Target: PX domain-containing protein from Gnathostomata

Target sequence: MFPEQQKEEFVSVWVRDPRIQKEDFWHSYIDYEICIHTNSMCFTMKTSCVRRRYREFVWLRQRLQSNALLVQLPELPSKNLFFNMNNRQHVDQRRQGLEDFLRKKGLVIIMTLDFH

Starting minibinder sequence: QQAKVIFEVDGGPYVAEALEELLSMSDSELEDFFSENFEALALERAEIREKLSKAKKGSEEAKELREELREVVRPKKARSALKKEVLREKRRQ

Folding the sequences together gives this model.
Amino acid sequence: MFPEQQKEEFVSVWVRDPRIQKEDFWHSYIDYEICIHTNSMCFTMKTSCVRRRYREFVWLRQRLQSNALLVQLPELPSKNLFFNMNNRQHVDQRRQGLEDFLRKKGLVIIMTLDFH
Amino acid sequence: QQAKVIFEVDGGPYVAEALEELLSMSDSELEDFFSENFEALALERAEIREKLSKAKKGSEEAKELREELREVVRPKKARSALKKEVLREKRRQ
Repeated sequence: MFPEQQKEEFVSVWVRDPRIQKEDFWHSYIDYEICIHTNSMCFTMKTSCVRRRYREFVWLRQRLQSNALLVQLPELPSKNLFFNMNNRQHVDQRRQGLEDFLRKKGLVIIMTLDFH
Repeated sequence: QQAKVIFEVDGGPYVAEALEELLSMSDSELEDFFSENFEALALERAEIREKLSKAKKGSEEAKELREELREVVRPKKARSALKKEVLREKRRQ
């Protein structure tokens, strides 16, 4: 039996697997897989994953700021990251920044928001 | 009556449908739309170029990859033209 499994609860979040989505000629975007992994018995699922695009992170931050007037939220990665780097490096840097954003505040709520 | 814009680039038939959607956006929403669009196209271009660098010169694979690359470049030009027209039309309103 491992000590960490007996007494330590965790909630991990990571952002991975950027993919190009093409809804039609005019609507191309990148989305990312957001996964939460937890050993908490309070949750019905140990691993939960959803795909979200950058605009949905913007919307999440706006909602959180509206509900938490005195809390300074972390910044999202810049929209214009394509200077002086190849495009894969820029996307990975944005992916990492989105992951950092979620980890700093434990923002699991993005898994459940209805953006429609 | 809604104004329509016809472009000479390959995206022309789709411009009218996109224009109405984009004119309804705030400046912030519009910037997000184009930022996400250009980011996705840039990544696609980079992925195709990587595959092309690994393909044998003169091969059928290389020819197909060059055509795919052109299909990414043409939509980018159409989107740039669309952005300019949307900004012009919003200024008129």

All structures and outcomes here were predicted rather than measured, and real binding may differ.

## Round 1: S35D+A42Q

In binder helix 3, S35 touched target K79 and hydrogen-bonded to its backbone, while A42 lay against target N87. S35D+A42Q was predicted to be advantageous and became the working design. D35 traded the hydrogen bond for a salt bridge to target R94, and Q42 stayed against N87. The charge pair may have helped, but neither mutation was tested alone.

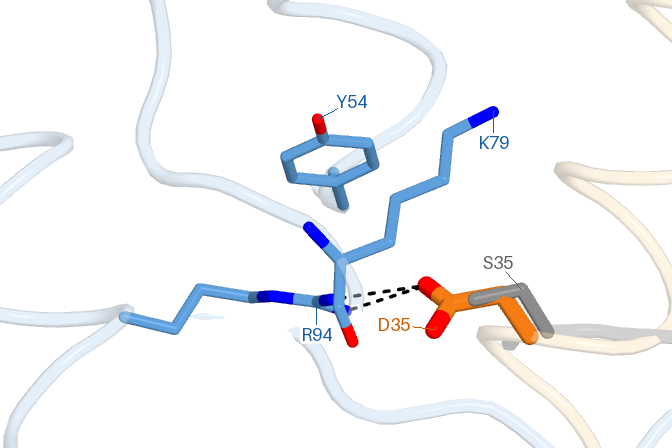
S35D beside target Y54, K79 and R94, with the old side chain gray, the new one orange and target residues blue. Each close-up shows one of several predicted models, with close polar atoms joined by dashes; only those that persist from model to model count as bonds in the text.

## Round 2: E36W+A40I+L43I

Binder E36 paired with target R53 and hydrogen-bonded to the backbone of Y54 and R55. A40 rested on target S28 and Y29, and L43 on target I20, I30, R88 and V91. Replacing all three was predicted to be severely damaging, leaving no reliable pose. Lost polar bonds and crowding were both plausible causes.

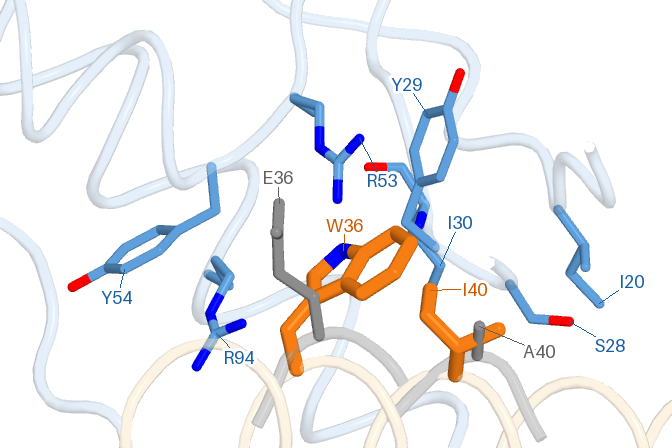
E36W and A40I overlaid on the earlier pose, near target S28, Y29, R53 and Y54.

## Round 3: E39M

Binder E39 touched target I30 and V91 and formed a salt bridge with R94. Methionine was predicted to be advantageous here and was kept. M39 lay against target H90, V91 and R94, while binder L43 shifted from target R88 toward P18 and R19. A flexible nonpolar chain probably suited this partly hydrophobic patch better than a carboxylate.

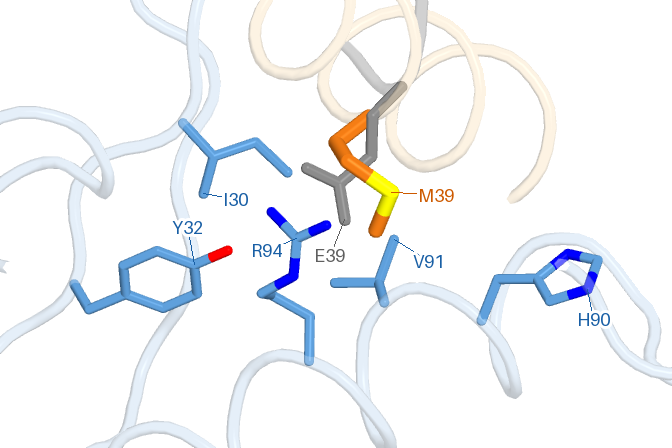
E39M among target I30, H90, V91 and R94.

## Round 4: E21M+E36F

Binder E21 hydrogen-bonded to target H27, and E36 engaged target Y29 and R53 through R55. The double mutation was predicted to be highly damaging. The binder could not be placed with confidence, perhaps because neither nonpolar replacement could reproduce a glutamate's polar bonds.

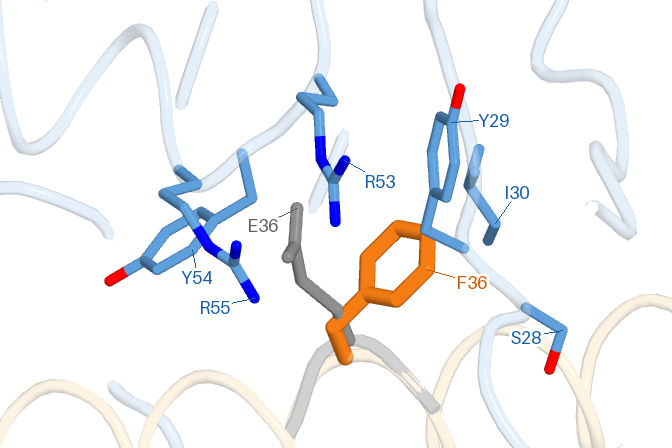
E36F overlaid on the earlier pose, near target Y29, R53, Y54 and R55.

## Round 5: Y14N+L43I+A78R

Binder Y14, in a loop, touched target D24 and F25. L43 nestled among target P18, R19, I20, I30 and V91, and A78 in helix 4 grazed target W26. Together, the mutations were predicted to be severely damaging, and the pose became uncertain. Isoleucine's branching may have fitted poorly at position 43, though the other mutations could equally have been responsible.

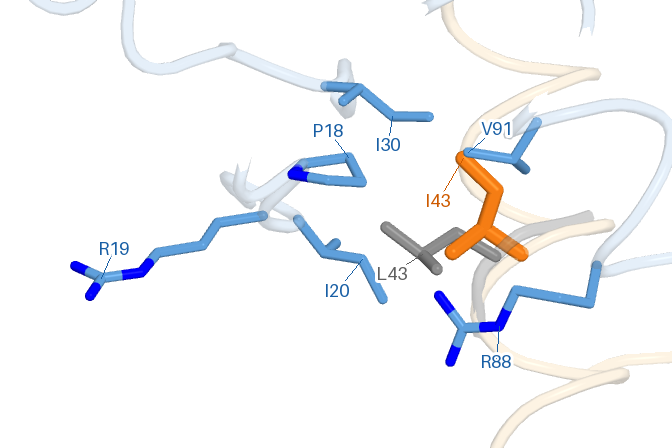
L43I overlaid on the earlier pose, near target P18, I20, I30 and V91.

## Round 6: E47Q+E50D

Binder E47 brushed target I20 and R88, while E50 formed a salt bridge with that arginine. This pair of mutations was predicted to be strongly damaging. No dependable pose emerged. Neutralizing one acid and shortening the other may have left R88 without a partner.

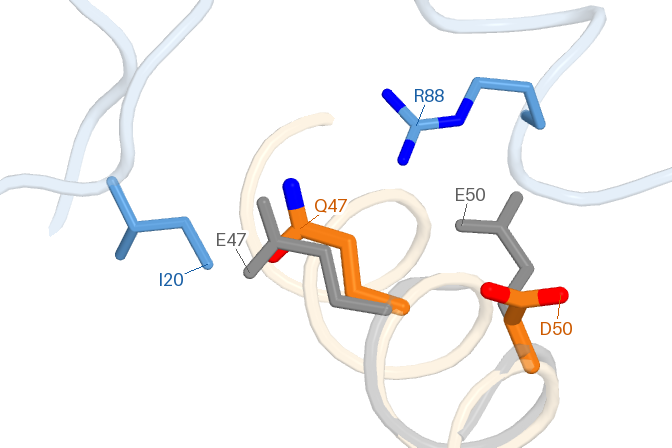
E47Q+E50D overlaid on the earlier pose, near target I20 and R88.

## Round 7: D35L+F38L

Binder D35 touched target K79 and paired with R94, and F38 leaned on target L81. Leucine at both positions was predicted to be damaging. Both leucines reached L81, but position 35 lost its salt bridge, and binder E36 switched from target R53 to R94. Disturbing this charge network possibly outweighed the added nonpolar contact.

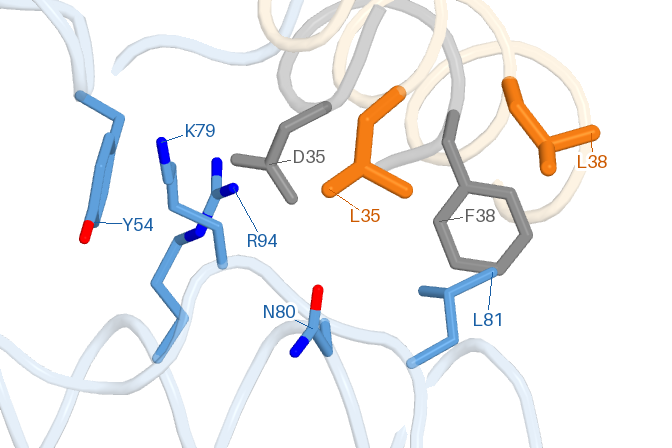
D35L+F38L beside target K79, L81 and R94.

## Round 8: D32Q+L43Y

Binder D32 formed a salt bridge with target K79, and L43 occupied the patch around target I20, I30 and V91. D32Q+L43Y was predicted to be very damaging, with no trustworthy placement of the binder. Tyrosine may have been too large, but its effect could not be separated from the lost charge.

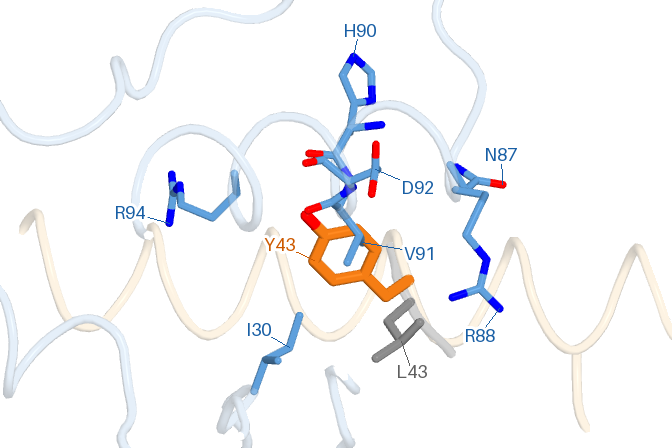
L43Y overlaid on the earlier pose, near target I30, R88 and V91.

## Round 9: E36D

Binder E36 linked the side chain of target R53 with the backbone of Y54 and R55. Shortening it by one carbon was predicted to be severely damaging. D36 retained the salt bridge and contact with target Y29 but lost its hydrogen bonds and packing with Y54 and R55. The site apparently needed glutamate's reach, and charge alone did not suffice.

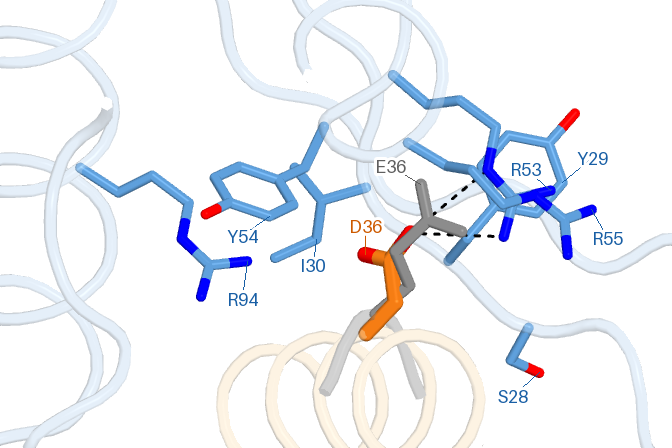
E36D beside target Y29, R53, Y54 and R55.

## Round 10: V15M

V15, in binder helix 2, had no consistent target contact. Its mutation to methionine was predicted to be highly damaging. The pose shifted, and M15 met target L81. The longer side chain may have encouraged a different, poorer docking arrangement.

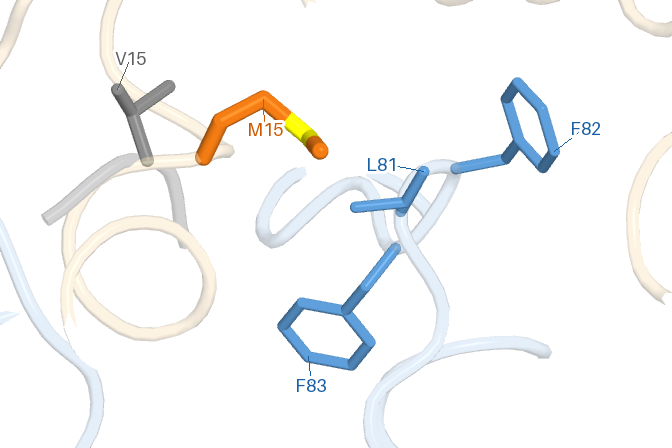
V15M near target L81, F82 and F83, with the old binder overlaid on the new pose.

## Round 11: F33E

F33, in binder helix 3, rested against target W26. Glutamate in its place was predicted to be damaging. E33 gained salt bridges to target R53 and R55 and a hydrogen bond to H27, while binder E21 lost its own bond to that histidine. The new polar contacts seemingly did not repay the loss of aromatic packing.

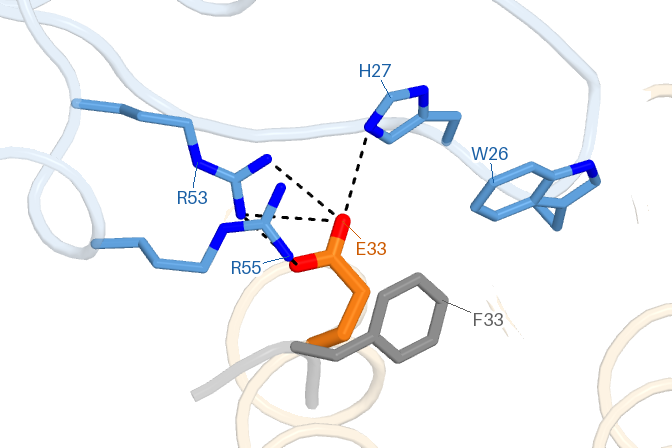
F33E among target W26, H27, R53 and R55.

## Round 12: A18V+N37Q+R49Q

Binder A18 touched target W26, while N37 and R49 hydrogen-bonded to target S28 and N87, respectively. The combination was predicted to be advantageous, and all three mutations entered the working design. V18 lay against W26, now joined by binder V15, while Q37 bonded to the W26 backbone and Q49 kept the N87 bond. A closer fit around the tryptophan was a plausible reason, though no single mutation could be credited.

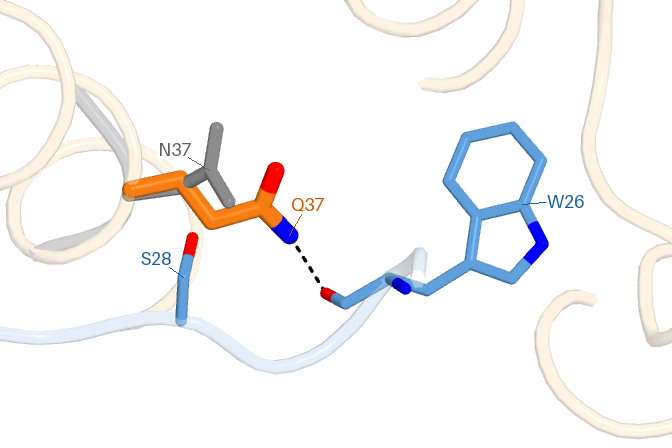
N37Q beside target W26 and S28.

## Round 13: R45A+A46S+R79K

Binder R45 grazed target N87, and A46 sat against target N87 and R88. R79 in helix 4 lay on target W26 and hydrogen-bonded to the F25 backbone. Mutating the three was predicted to be strongly damaging. Binder K79 preserved the arginine's contacts, A45 had no steady partner, and S46 bonded to N87. Binder Q42 lost its side-chain bonds to target N87 and H90, suggesting that the trouble lay there.

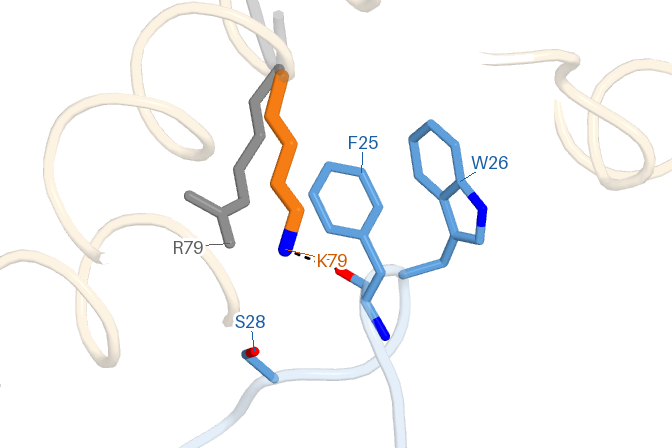
R79K beside target F25, W26 and S28.

## Round 14: D10G+L82M

Binder loop residue D10 skimmed target F25, and L82 in helix 4 touched target W26. D10G+L82M was predicted to be tolerated but offered no clear gain and was not kept. G10 made no steady contact, while M82 still met W26, probably filling leucine's nonpolar role.

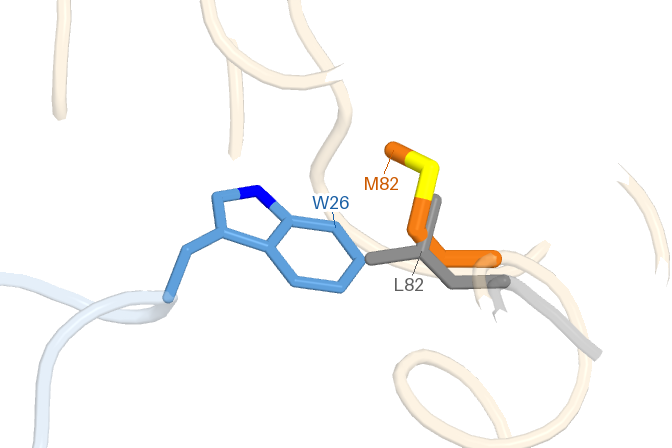
L82M beside target W26.

## Round 15: D10G+E47Q+K76D

Binder D10 lightly touched target F25, E47 brushed target I20 and R88, and K76 had no regular partner. The three mutations were predicted to be tolerated, leaving the working design unchanged. Only Q47 touched the target, still marginally. This pointed to E50D as the likelier problem in round 6, although the surrounding sequence differed.

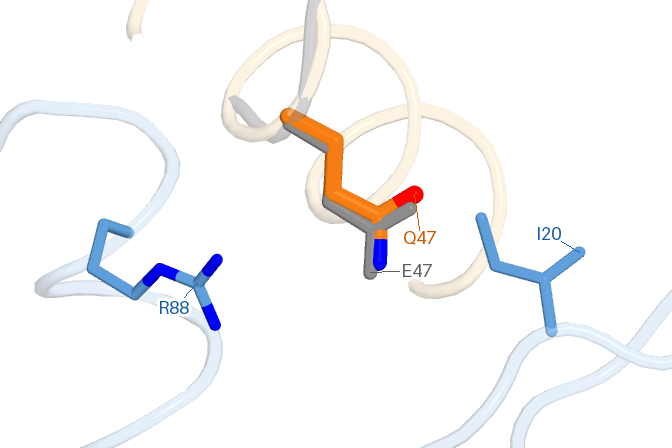
E47Q beside target I20 and R88.

## Round 16: E8A+K76D+R79K

Binder E8 and K76 lacked steady target contacts, whereas R79 held target F25 and W26. This set was predicted to be neutral and was not adopted. A8 and D76 remained uninvolved. Binder K79 kept the backbone bond and added one to target S28, so lysine appeared able to stand in for arginine.

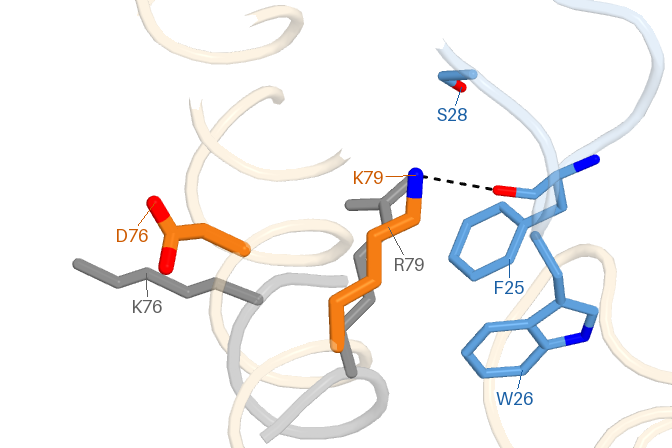
K76D+R79K with target F25, W26 and S28.

## Round 17: R79L

Binder R79 combined packing against target W26 with a hydrogen bond to the F25 backbone. Leucine was predicted to be severely damaging, and no convincing pose remained. Its shorter side chain cannot donate a hydrogen bond, which probably explained the loss.

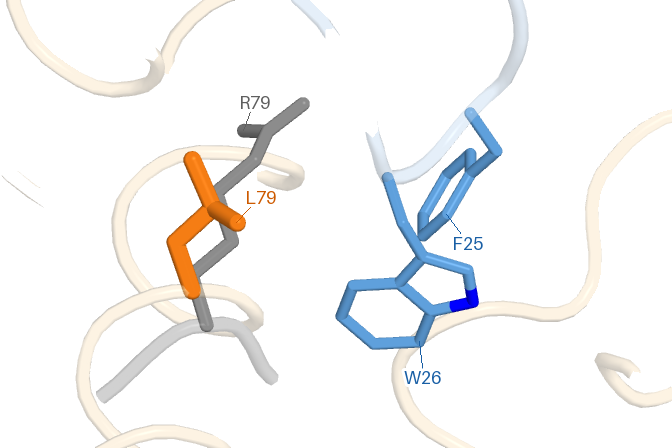
R79L overlaid on the earlier pose, near target F25 and W26.

## Round 18: R79K

The same binder arginine, contacting target F25 and W26, became lysine alone. This was predicted to be tolerated, and the working design kept arginine. Lysine touched both aromatic residues and bonded to the F25 backbone and target S28, suggesting that a long, positively charged donor sufficed. The damage in round 13 therefore more likely involved R45A, A46S or both.

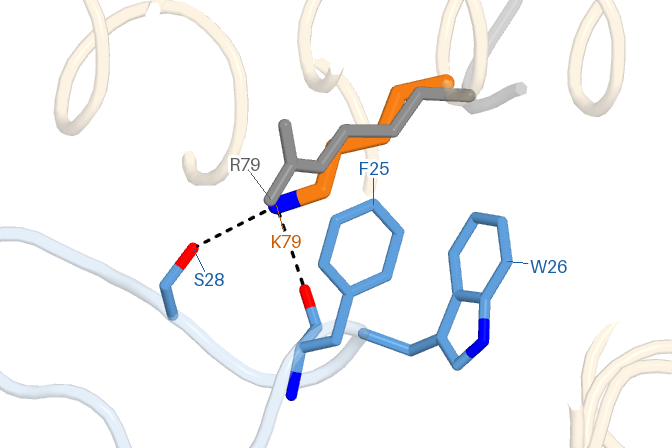
R79K with target F25, W26 and S28.

## Round 19: F7A+S28E

Neither F7, in a binder loop, nor S28, in binder helix 3, consistently contacted the target. Their replacement was predicted to be neutral and was not carried forward. A7 made no steady contact and E28 only grazed target K79, so both were probably too peripheral to matter.

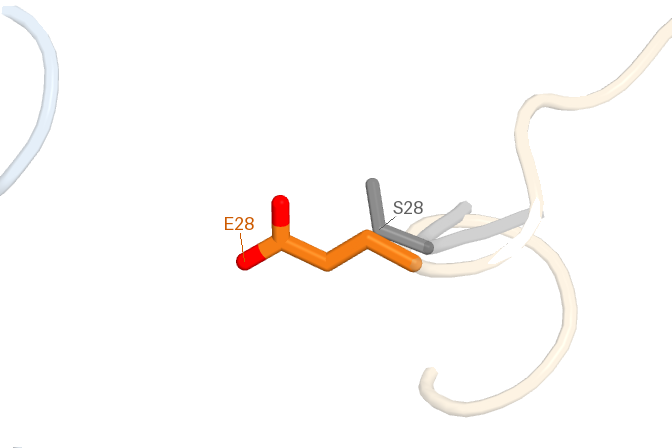
Binder mutation S28E, with no target residue close enough to draw.

## Final design

The best design came from round 12 and carried A18V+S35D+N37Q+E39M+A42Q+R49Q. Together these were predicted to be highly advantageous over the start, with a confidently modelled interface.

Final sequence: QQAKVIFEVDGGPYVAEVLEELLSMSDSELEDFFDEQFMALQLERAEIQEKLSKAKKGSEEAKELREELREVVRPKKARSALKKEVLREKRRQ

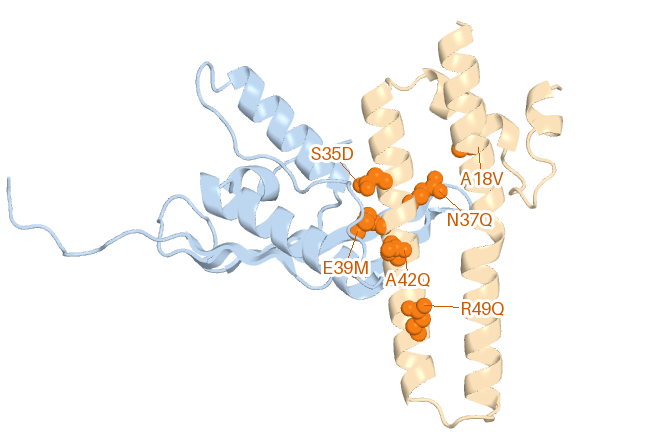
The final complex, with the target pale blue, the binder pale orange and side chains changed from the start as orange spheres.

## What the predictions favored

Binder helix 3 carried most of the interface. The clearest preference was glutamate at position 36, long enough to reach both target R53 and the backbone of Y54 and R55. The favored design placed nonpolar M39 and L43 around target V91, and small A40 and A46 against the target surface. Its acids D32, D35, E44 and E50 paired with target K79, R94, K22 and R88, respectively, though their individual contributions were not isolated.

Around target W26, the predictions favored nonpolar binder residues at 15, 18 and 82, with Q37 bonding to the target backbone. Binder position 79 appeared to need a long hydrogen-bond donor, either arginine or lysine.

Single mutations argued against aspartate at 36, leucine at 79, methionine at 15 and glutamate at 33. Combined mutations argued, less conclusively, against aromatics at 36, replacing L43, enlarging A40 or A46, shortening E50 and removing the charge at 35.